# A nanobody against a DUF5615 domain-containing protein

We began with a nanobody modelled against a helical face of its target, a DUF5615 domain-containing protein from Alphaproteobacteria.

Target sequence: MRDPFLIDECLSPDLVALAHARGYDASHVVFRGLTGTADRDLLPIIRHEGFVFVTNNAKDFLKLYARENIHAGLVIIVPGGIPAEVQVRLFAAVLDEVEAMADLVNRIVEVFSDGSVEIRDWPME

Starting nanobody: QLQLVESGGGLVQAGGSMRLSCAASRNIKAYFMGWHRQAPGKQRELVAKIIFSIITYADSVKGRFTISRDNTKNTVYLQMNSLKVEDTAVYYCAAEYVSTGENYWGQGTQVTVSS

Structure prediction before any mutation:
Amino acid sequence: MRDPFLIDECLSPDLVALAHARGYDASHVVFRGLTGTADRDLLPIIRHEGFVFVTNNAKDFLKLYARENIHAGLVIIVPGGIPAEVQVRLFAAVLDEVEAMADLVNRIVEVFSDGSVEIRDWPME
Amino acid sequence: QLQLVESGGGLVQAGGSMRLSCAASRNIKAYFMGWHRQAPGKQRELVAKIIFSIITYADSVKGRFTISRDNTKNTVYLQMNSLKVEDTAVYYCAAEYVSTGENYWGQGTQVTVSS
């Protein structure tokens, strides 16, 4: 997979450092000057730039992505309120699962607190 | 495969300072790098660990020890100040690959703090 990641505002910028260390392009909402941008206003930017978006806000982003005809992929770090170290470990597990894939088009990748990773189509059907 | 070599240990008086180094045989950017110690008759314990901007210290060393790294030299450091007799131990460099949890250990370096 070669698509760039965009890391949501509430997640640690260390996830960008991890992606870079693993050979991916990546950025963060804060680094892009998008602090405080409403979730729906992020989508056009994500779509235009071809980002795989990384968030812990499953509820809002699953709803928004359900209306997308085509998207580059969505990564959900399922546990909330976790330390940056745990975020890094969980995102590393995601990168291990997706590195051999061509893309994440119309897929979501969920990583759970035990480090397990699930990949499924989204929107369903 | 990843090899770690510690240096800088030895004898020091209480209240003194010492700097440990750990040279890695390859790029350590995606590893948790850390220092552990084992005193005679005790279990090995975490002293400090670092990845990116994330640093953790054992409560017993906070404010006295500083972990740092130099990615251009693939080297991790432990600056130990205000040393106490209870800091006496074998200090081990450790690397943990973040996704697999694979651990690599150095041979250890003795630190002895005399009163």

From the binder's CDR2, Phe52 lay against target Asp14, Ala17, Leu18, Ala21 and Val88. Beside it, Ser53 hydrogen-bonded to target Asp14, and Ile54 rested on target Asp14, Ala84 and Glu85. Phe32 in CDR1 covered target Glu85 and Arg89, which formed salt bridges with binder Lys49 and Glu96, respectively. In CDR3, Val98 met target Ala92, and Ser99 hydrogen-bonded to target Asp96.

All structures and binding effects here were computed, not measured. Each variant carried binder mutations made on the running best.

## 1. Lys29Leu/Ile54Val

Lys29Leu/Ile54Val came out behind the starting design in the prediction. Lys29 had only grazed target Ala21, whereas Ile54 had sat against Asp14, Ala84 and Glu85. The shorter valine may have loosened that fit, but the variant could not be placed reliably, and either mutation could have been responsible.

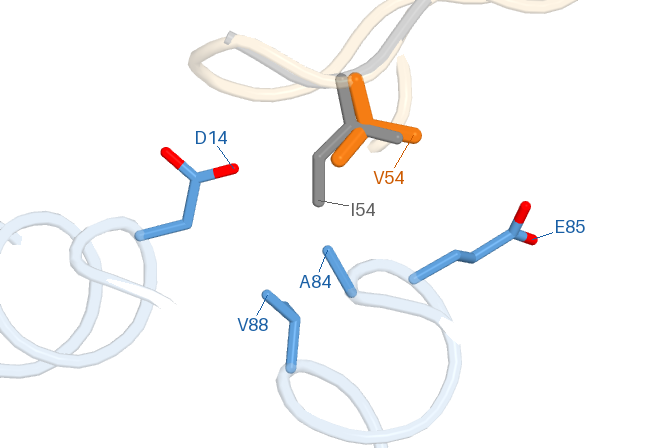
Ile54Val, with the old side chain in gray, the new one in orange, and target Asp14, Ala84, Glu85 and Val88 in blue. Each close-up shows one of several predicted models, with close polar atoms joined by dashes; some don't hold up in repeat predictions, and the text doesn't count them.

## 2. Phe52Arg/Val98Met

With Phe52Arg/Val98Met, predicted affinity fell sharply. Arginine brought a charge where the ring had covered a largely nonpolar patch around target Leu18, and methionine lengthened the side chain facing target Ala92. Either could have disturbed the fit, and no dependable model of the complex emerged.

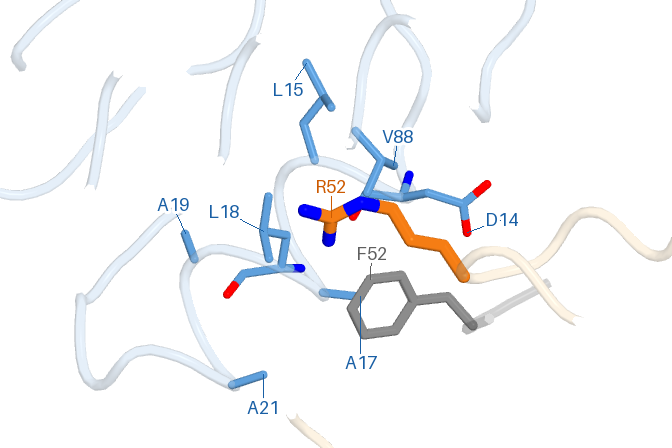
Phe52Arg, laid onto the earlier design's pose, near target Asp14, Ala17, Leu18, Ala21 and Val88.

## 3. Phe52Tyr/Ser99Pro

Phe52Tyr/Ser99Pro underperformed badly in silico. Tyrosine kept the aromatic ring and added a hydroxyl, while proline removed the hydroxyl that could bond to target Asp96. Proline also restricts the backbone and may have distorted CDR3, though the binding geometry was uncertain and the mutations were not separated.

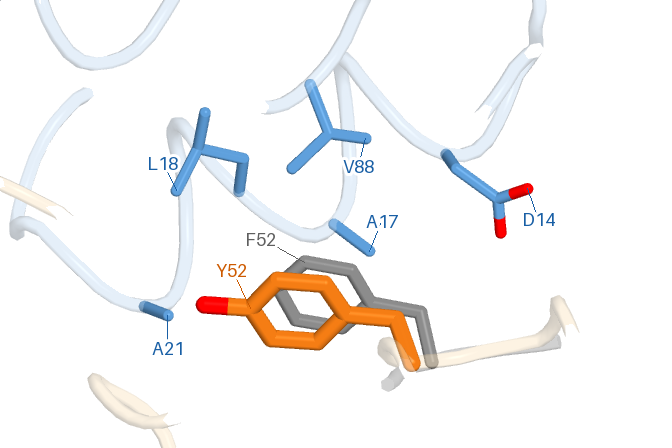
Phe52Tyr, superimposed on the earlier pose, with target Asp14, Ala17, Leu18, Ala21 and Val88.

## 4. Phe32Ser

Phe32Ser was predicted to be deleterious. The ring had lain against target Glu85 and Arg89, and it is worth remembering that such charged residues have hydrocarbon stems to pack against. Serine was probably too small to cover them, although the variant had no clear placement.

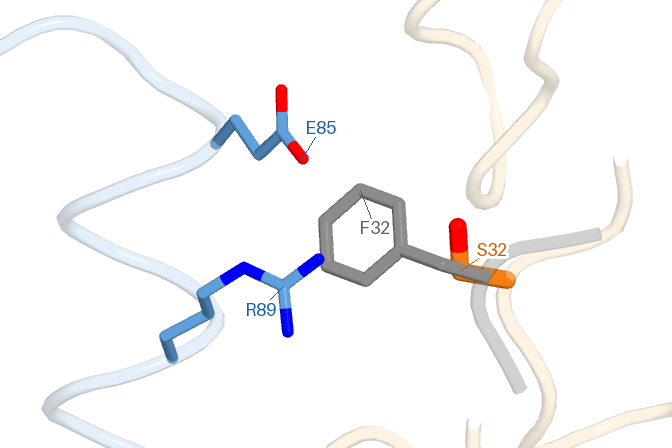
Phe32Ser beside target Glu85 and Arg89.

## 5. Ala30Phe

Ala30Phe reduced predicted binding, so the starting design remained the running best. Alanine had just brushed target Ala21. A broad, rigid ring may have been the wrong shape for that spot, but the modelled complex was too uncertain to tell.

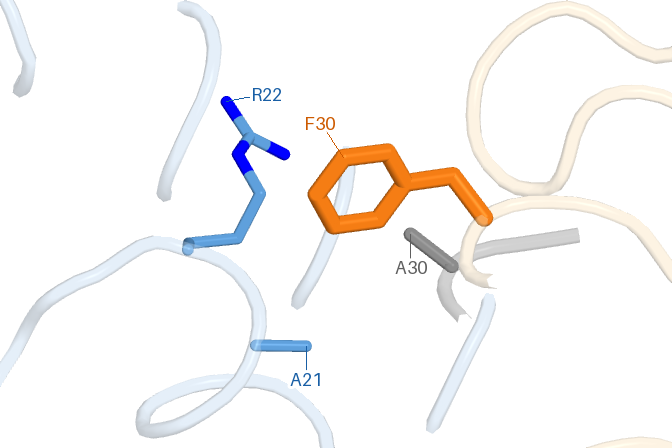
Ala30Phe beside target Ala21 and Arg22.

## 6. Glu96Asp

Glu96Asp came out ahead in the prediction and became the running best. The binder's new aspartate, one methylene shorter, kept the salt bridge to target Arg89. That arginine also gained a backbone hydrogen bond with binder Val98 and no longer sat near the like charge of binder Lys49. We can infer that the shorter acid held it in a more favorable position.

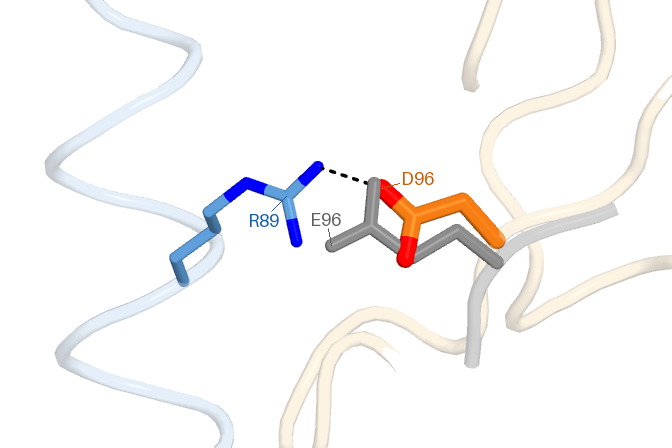
Binder Glu96Asp with target Arg89.

## 7. Ala30Leu

Predicted affinity rose with Ala30Leu, which was carried forward alongside Glu96Asp. Alanine had made no lasting contact in the running best, whereas leucine reached target Ala21 and Arg22. It plausibly extended the interface by covering the methyl group of one and the stem of the other.

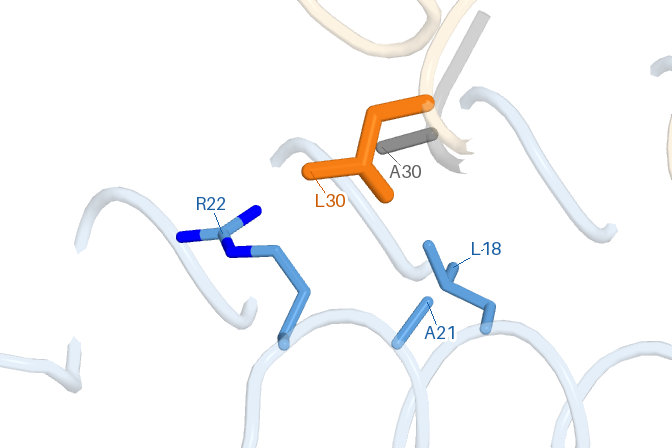
Ala30Leu with target Leu18, Ala21 and Arg22.

## 8. Ile54Asn

Ile54Asn was predicted to be strongly deleterious. Isoleucine's packing against target Asp14, Ala84 and Glu85 gave way to a backbone hydrogen bond with Asp14, while binder Phe32 picked up contact with target Val88. Apparently, those gains could not replace a well-fitted nonpolar side chain.

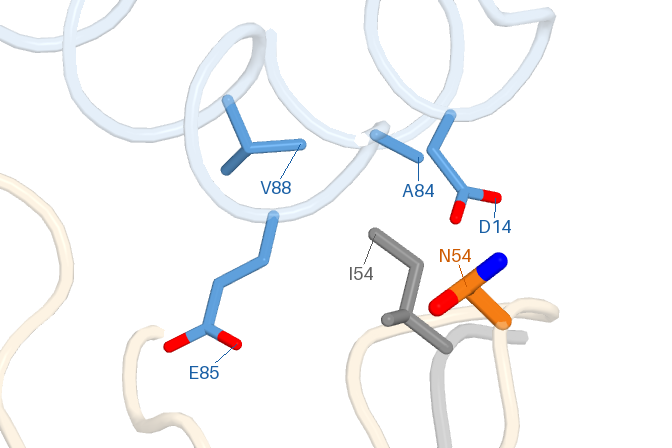
Ile54Asn among target Asp14, Ala84, Glu85 and Val88.

## 9. Leu30Phe

Leu30Phe came out far behind in the prediction. The ring touched target Ala21 and Arg22, as leucine had, but binder Phe52 lost its contact with target Asp14. Phenylalanine had now trailed both alanine and leucine here, suggesting that its bulk unsettled the neighboring packing.

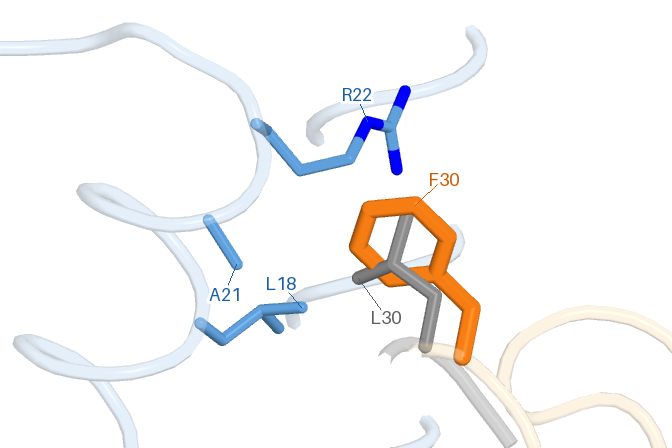
Leu30Phe with target Leu18, Ala21 and Arg22.

## 10. Thr56Ser

Thr56Ser left predicted binding essentially unchanged and was not kept. Threonine had only skimmed target Glu85, and serine made no persistent contact. At this edge of the interface, the missing methyl group seemed to matter little.

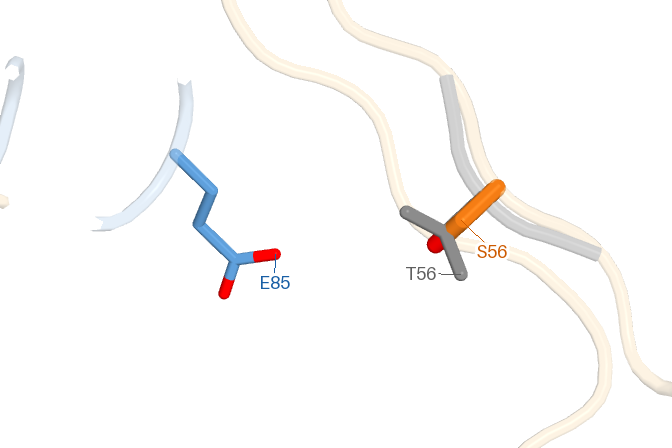
Thr56Ser with target Glu85.

## 11. Ser99Lys

Ser99Lys greatly reduced predicted binding. In the running best, serine had nestled against target Ala92 and hydrogen-bonded to target Asp96. We might expect lysine to pair with that acid, yet no reliable binding arrangement appeared. Perhaps the space was too tight for so long a side chain, whatever its charge.

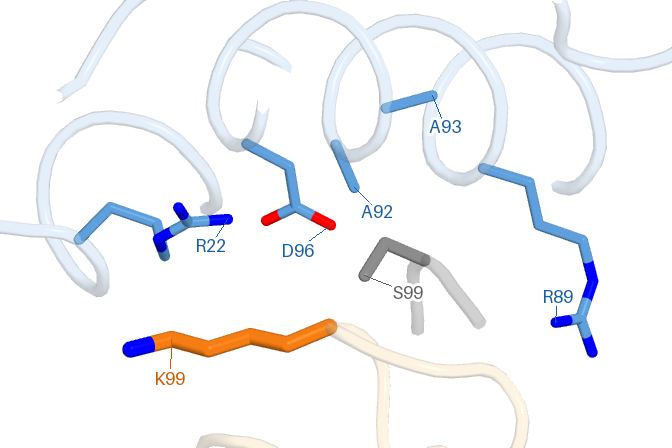
Ser99Lys, overlaid on the earlier pose, near target Arg89, Ala92, Ala93 and Asp96.

## 12. Leu30Gln/Val98Gln

Predicted affinity dropped steeply with Leu30Gln/Val98Gln. Leucine had leaned on target Ala21 and Arg22, and valine on target Val88 and Ala92, with a backbone hydrogen bond to Arg89. Polar amides probably suited this packing poorly, but the variant's placement was unresolved, as was each mutation's share of the loss.

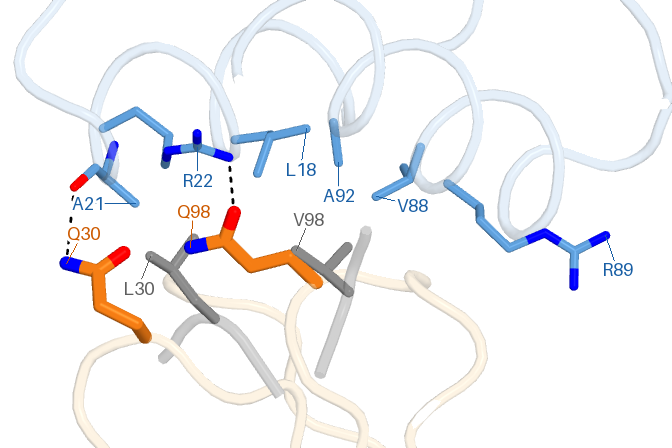
Leu30Gln/Val98Gln with target Ala21, Arg22, Val88, Arg89 and Ala92.

## 13. Leu30Asp/Ile54Asp

Leu30Asp/Ile54Asp underperformed by a wide margin in silico. Both mutations replaced a nonpolar packing residue with a short acid, and position 54 faced the target's own acids, Asp14 and Glu85. Lost packing and charge repulsion were plausible causes, though there was no trustworthy structure to check them against.

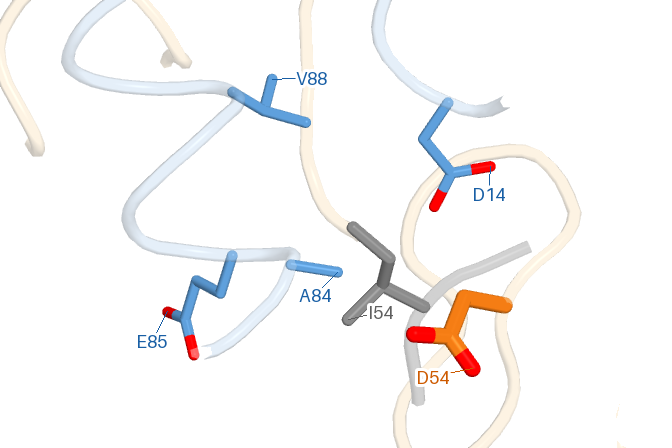
Ile54Asp among target Asp14, Ala84, Glu85 and Val88.

## 14. Phe52Tyr/Asn103Leu

Phe52Tyr/Asn103Leu improved predicted binding, and both mutations entered the running best. Tyrosine kept the ring's contacts with target Asp14, Ala17 and Leu18, but both it and binder Lys29 lost touch with target Ala21. Position 103 had no stable target contact before or after.

These contacts did not explain the gain, and neither mutation could be credited alone. Tyrosine was evidently tolerated here, which cast suspicion on the proline in variant 3.

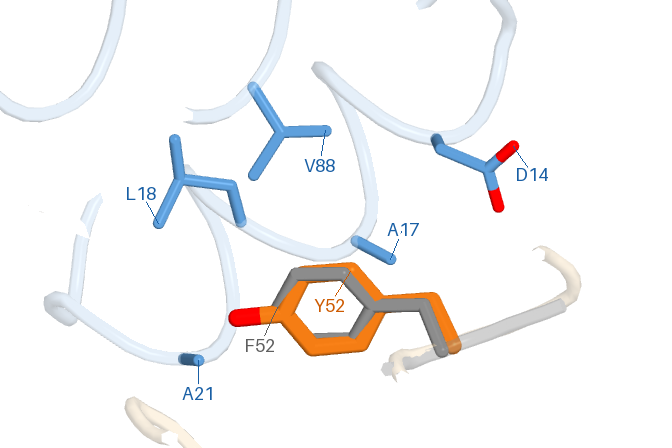
Phe52Tyr with target Asp14, Ala17, Leu18, Ala21 and Val88.

## 15. Phe32Asn

Phe32Asn fell far behind in the prediction. It removed the ring lying across target Glu85 and Arg89, and no convincing bound arrangement was found. Together with the serine variant, this suggested that a small polar group could not stand in for that broad packing surface.

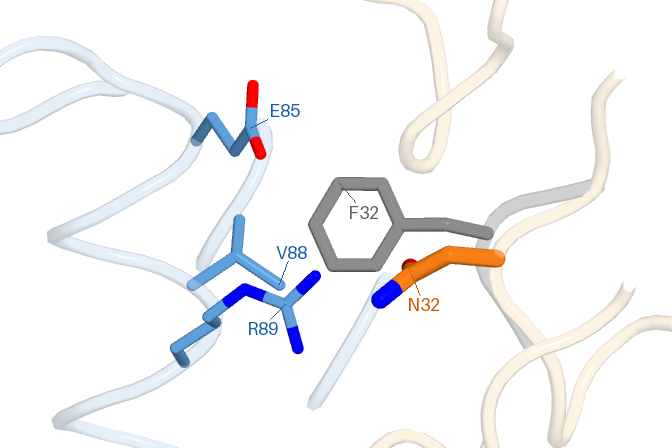
Phe32Asn, placed onto the earlier pose, with target Glu85, Val88 and Arg89.

## 16. Ile54Pro

With Ile54Pro, predicted binding was much reduced. Proline kept none of isoleucine's contacts with target Asp14, Ala84 and Glu85. Elsewhere, binder Lys29 met target Ala21 and binder Ile55 met target Glu85, but binder Val98 and Ser99 both left target Ala92. The binder's Asp96 also came near the like charge of target Glu85. Such scattered changes suggested that the whole nanobody had shifted.

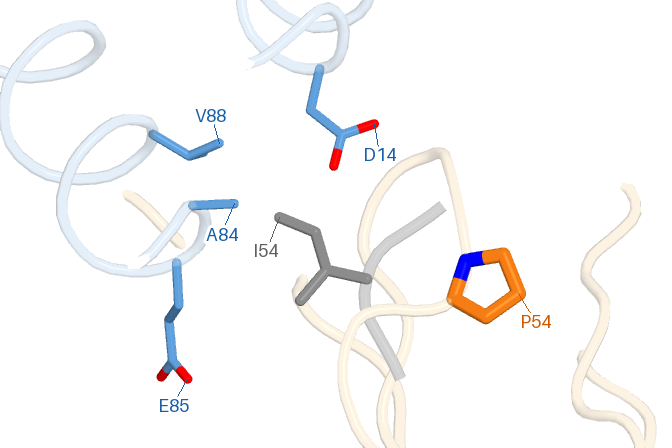
Ile54Pro with target Asp14, Ala84, Glu85 and Val88.

## 17. Ser99Leu/Gly101Asp

Ser99Leu/Gly101Asp was predicted to be highly deleterious. Leucine added bulk beside target Ala92 and lacked serine's hydroxyl for bonding to target Asp96. Glycine had scarcely reached target Arg89, and replacing it may have constrained the loop despite offering an opposite charge. The binding mode was uncertain, and either mutation could have contributed.

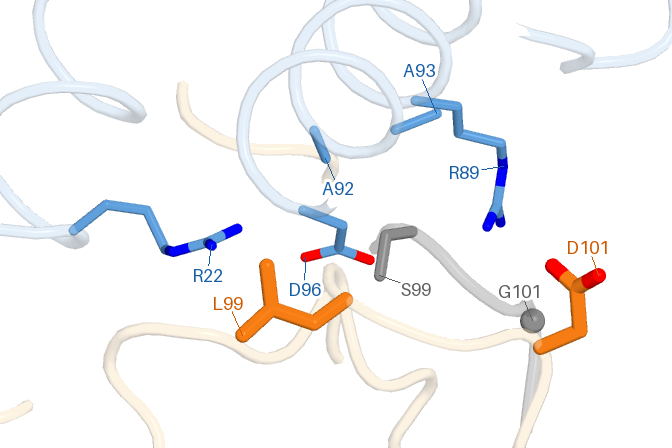
Ser99Leu/Gly101Asp, laid onto the earlier pose, near target Arg89, Ala92, Ala93 and Asp96.

## The final design and what this target wants

The overall best was variant 14, carrying Ala30Leu/Phe52Tyr/Glu96Asp/Asn103Leu. It came out far ahead of the start in the prediction, with a confidently modelled interface.

Final sequence: QLQLVESGGGLVQAGGSMRLSCAASRNIKLYFMGWHRQAPGKQRELVAKIIYSIITYADSVKGRFTISRDNTKNTVYLQMNSLKVEDTAVYYCAADYVSTGELYWGQGTQVTVSS

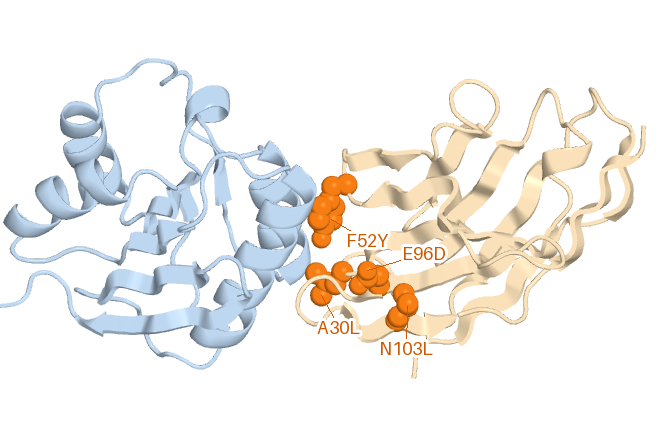
The whole final complex, with the target in pale blue, the binder in pale orange and the side chains that differ from the start as orange spheres.

So what should we take away? For packing, the predictions favored aromatic rings at binder positions 32 and 52: phenylalanine across target Glu85 and Arg89, and tyrosine or phenylalanine over target Asp14, Ala17 and Leu18. Around them, they favored aliphatic side chains, with binder Leu30 against target Ala21 and Arg22, binder Ile54 against target Asp14, Ala84 and Glu85, and binder Val98 retained beside target Ala92.

For polar contacts, the predictions preferred aspartate to glutamate at binder position 96, opposite target Arg89, and a small serine at 99, opposite target Asp96. Binder Lys49 and Ser53 kept their bonds to target Glu85 and Asp14, respectively, although neither was varied.

The predictions argued against phenylalanine at binder position 30, small polar residues at 32, asparagine or proline at 54, and lysine at 99. Paired mutations cast less certain doubt on arginine at 52, acids at 30 and 54, glutamines at 30 and 98, and leucine or proline at 99. Overall, they favored closely fitted nonpolar side chains, even against charged target residues, supported by polar partners of the right length.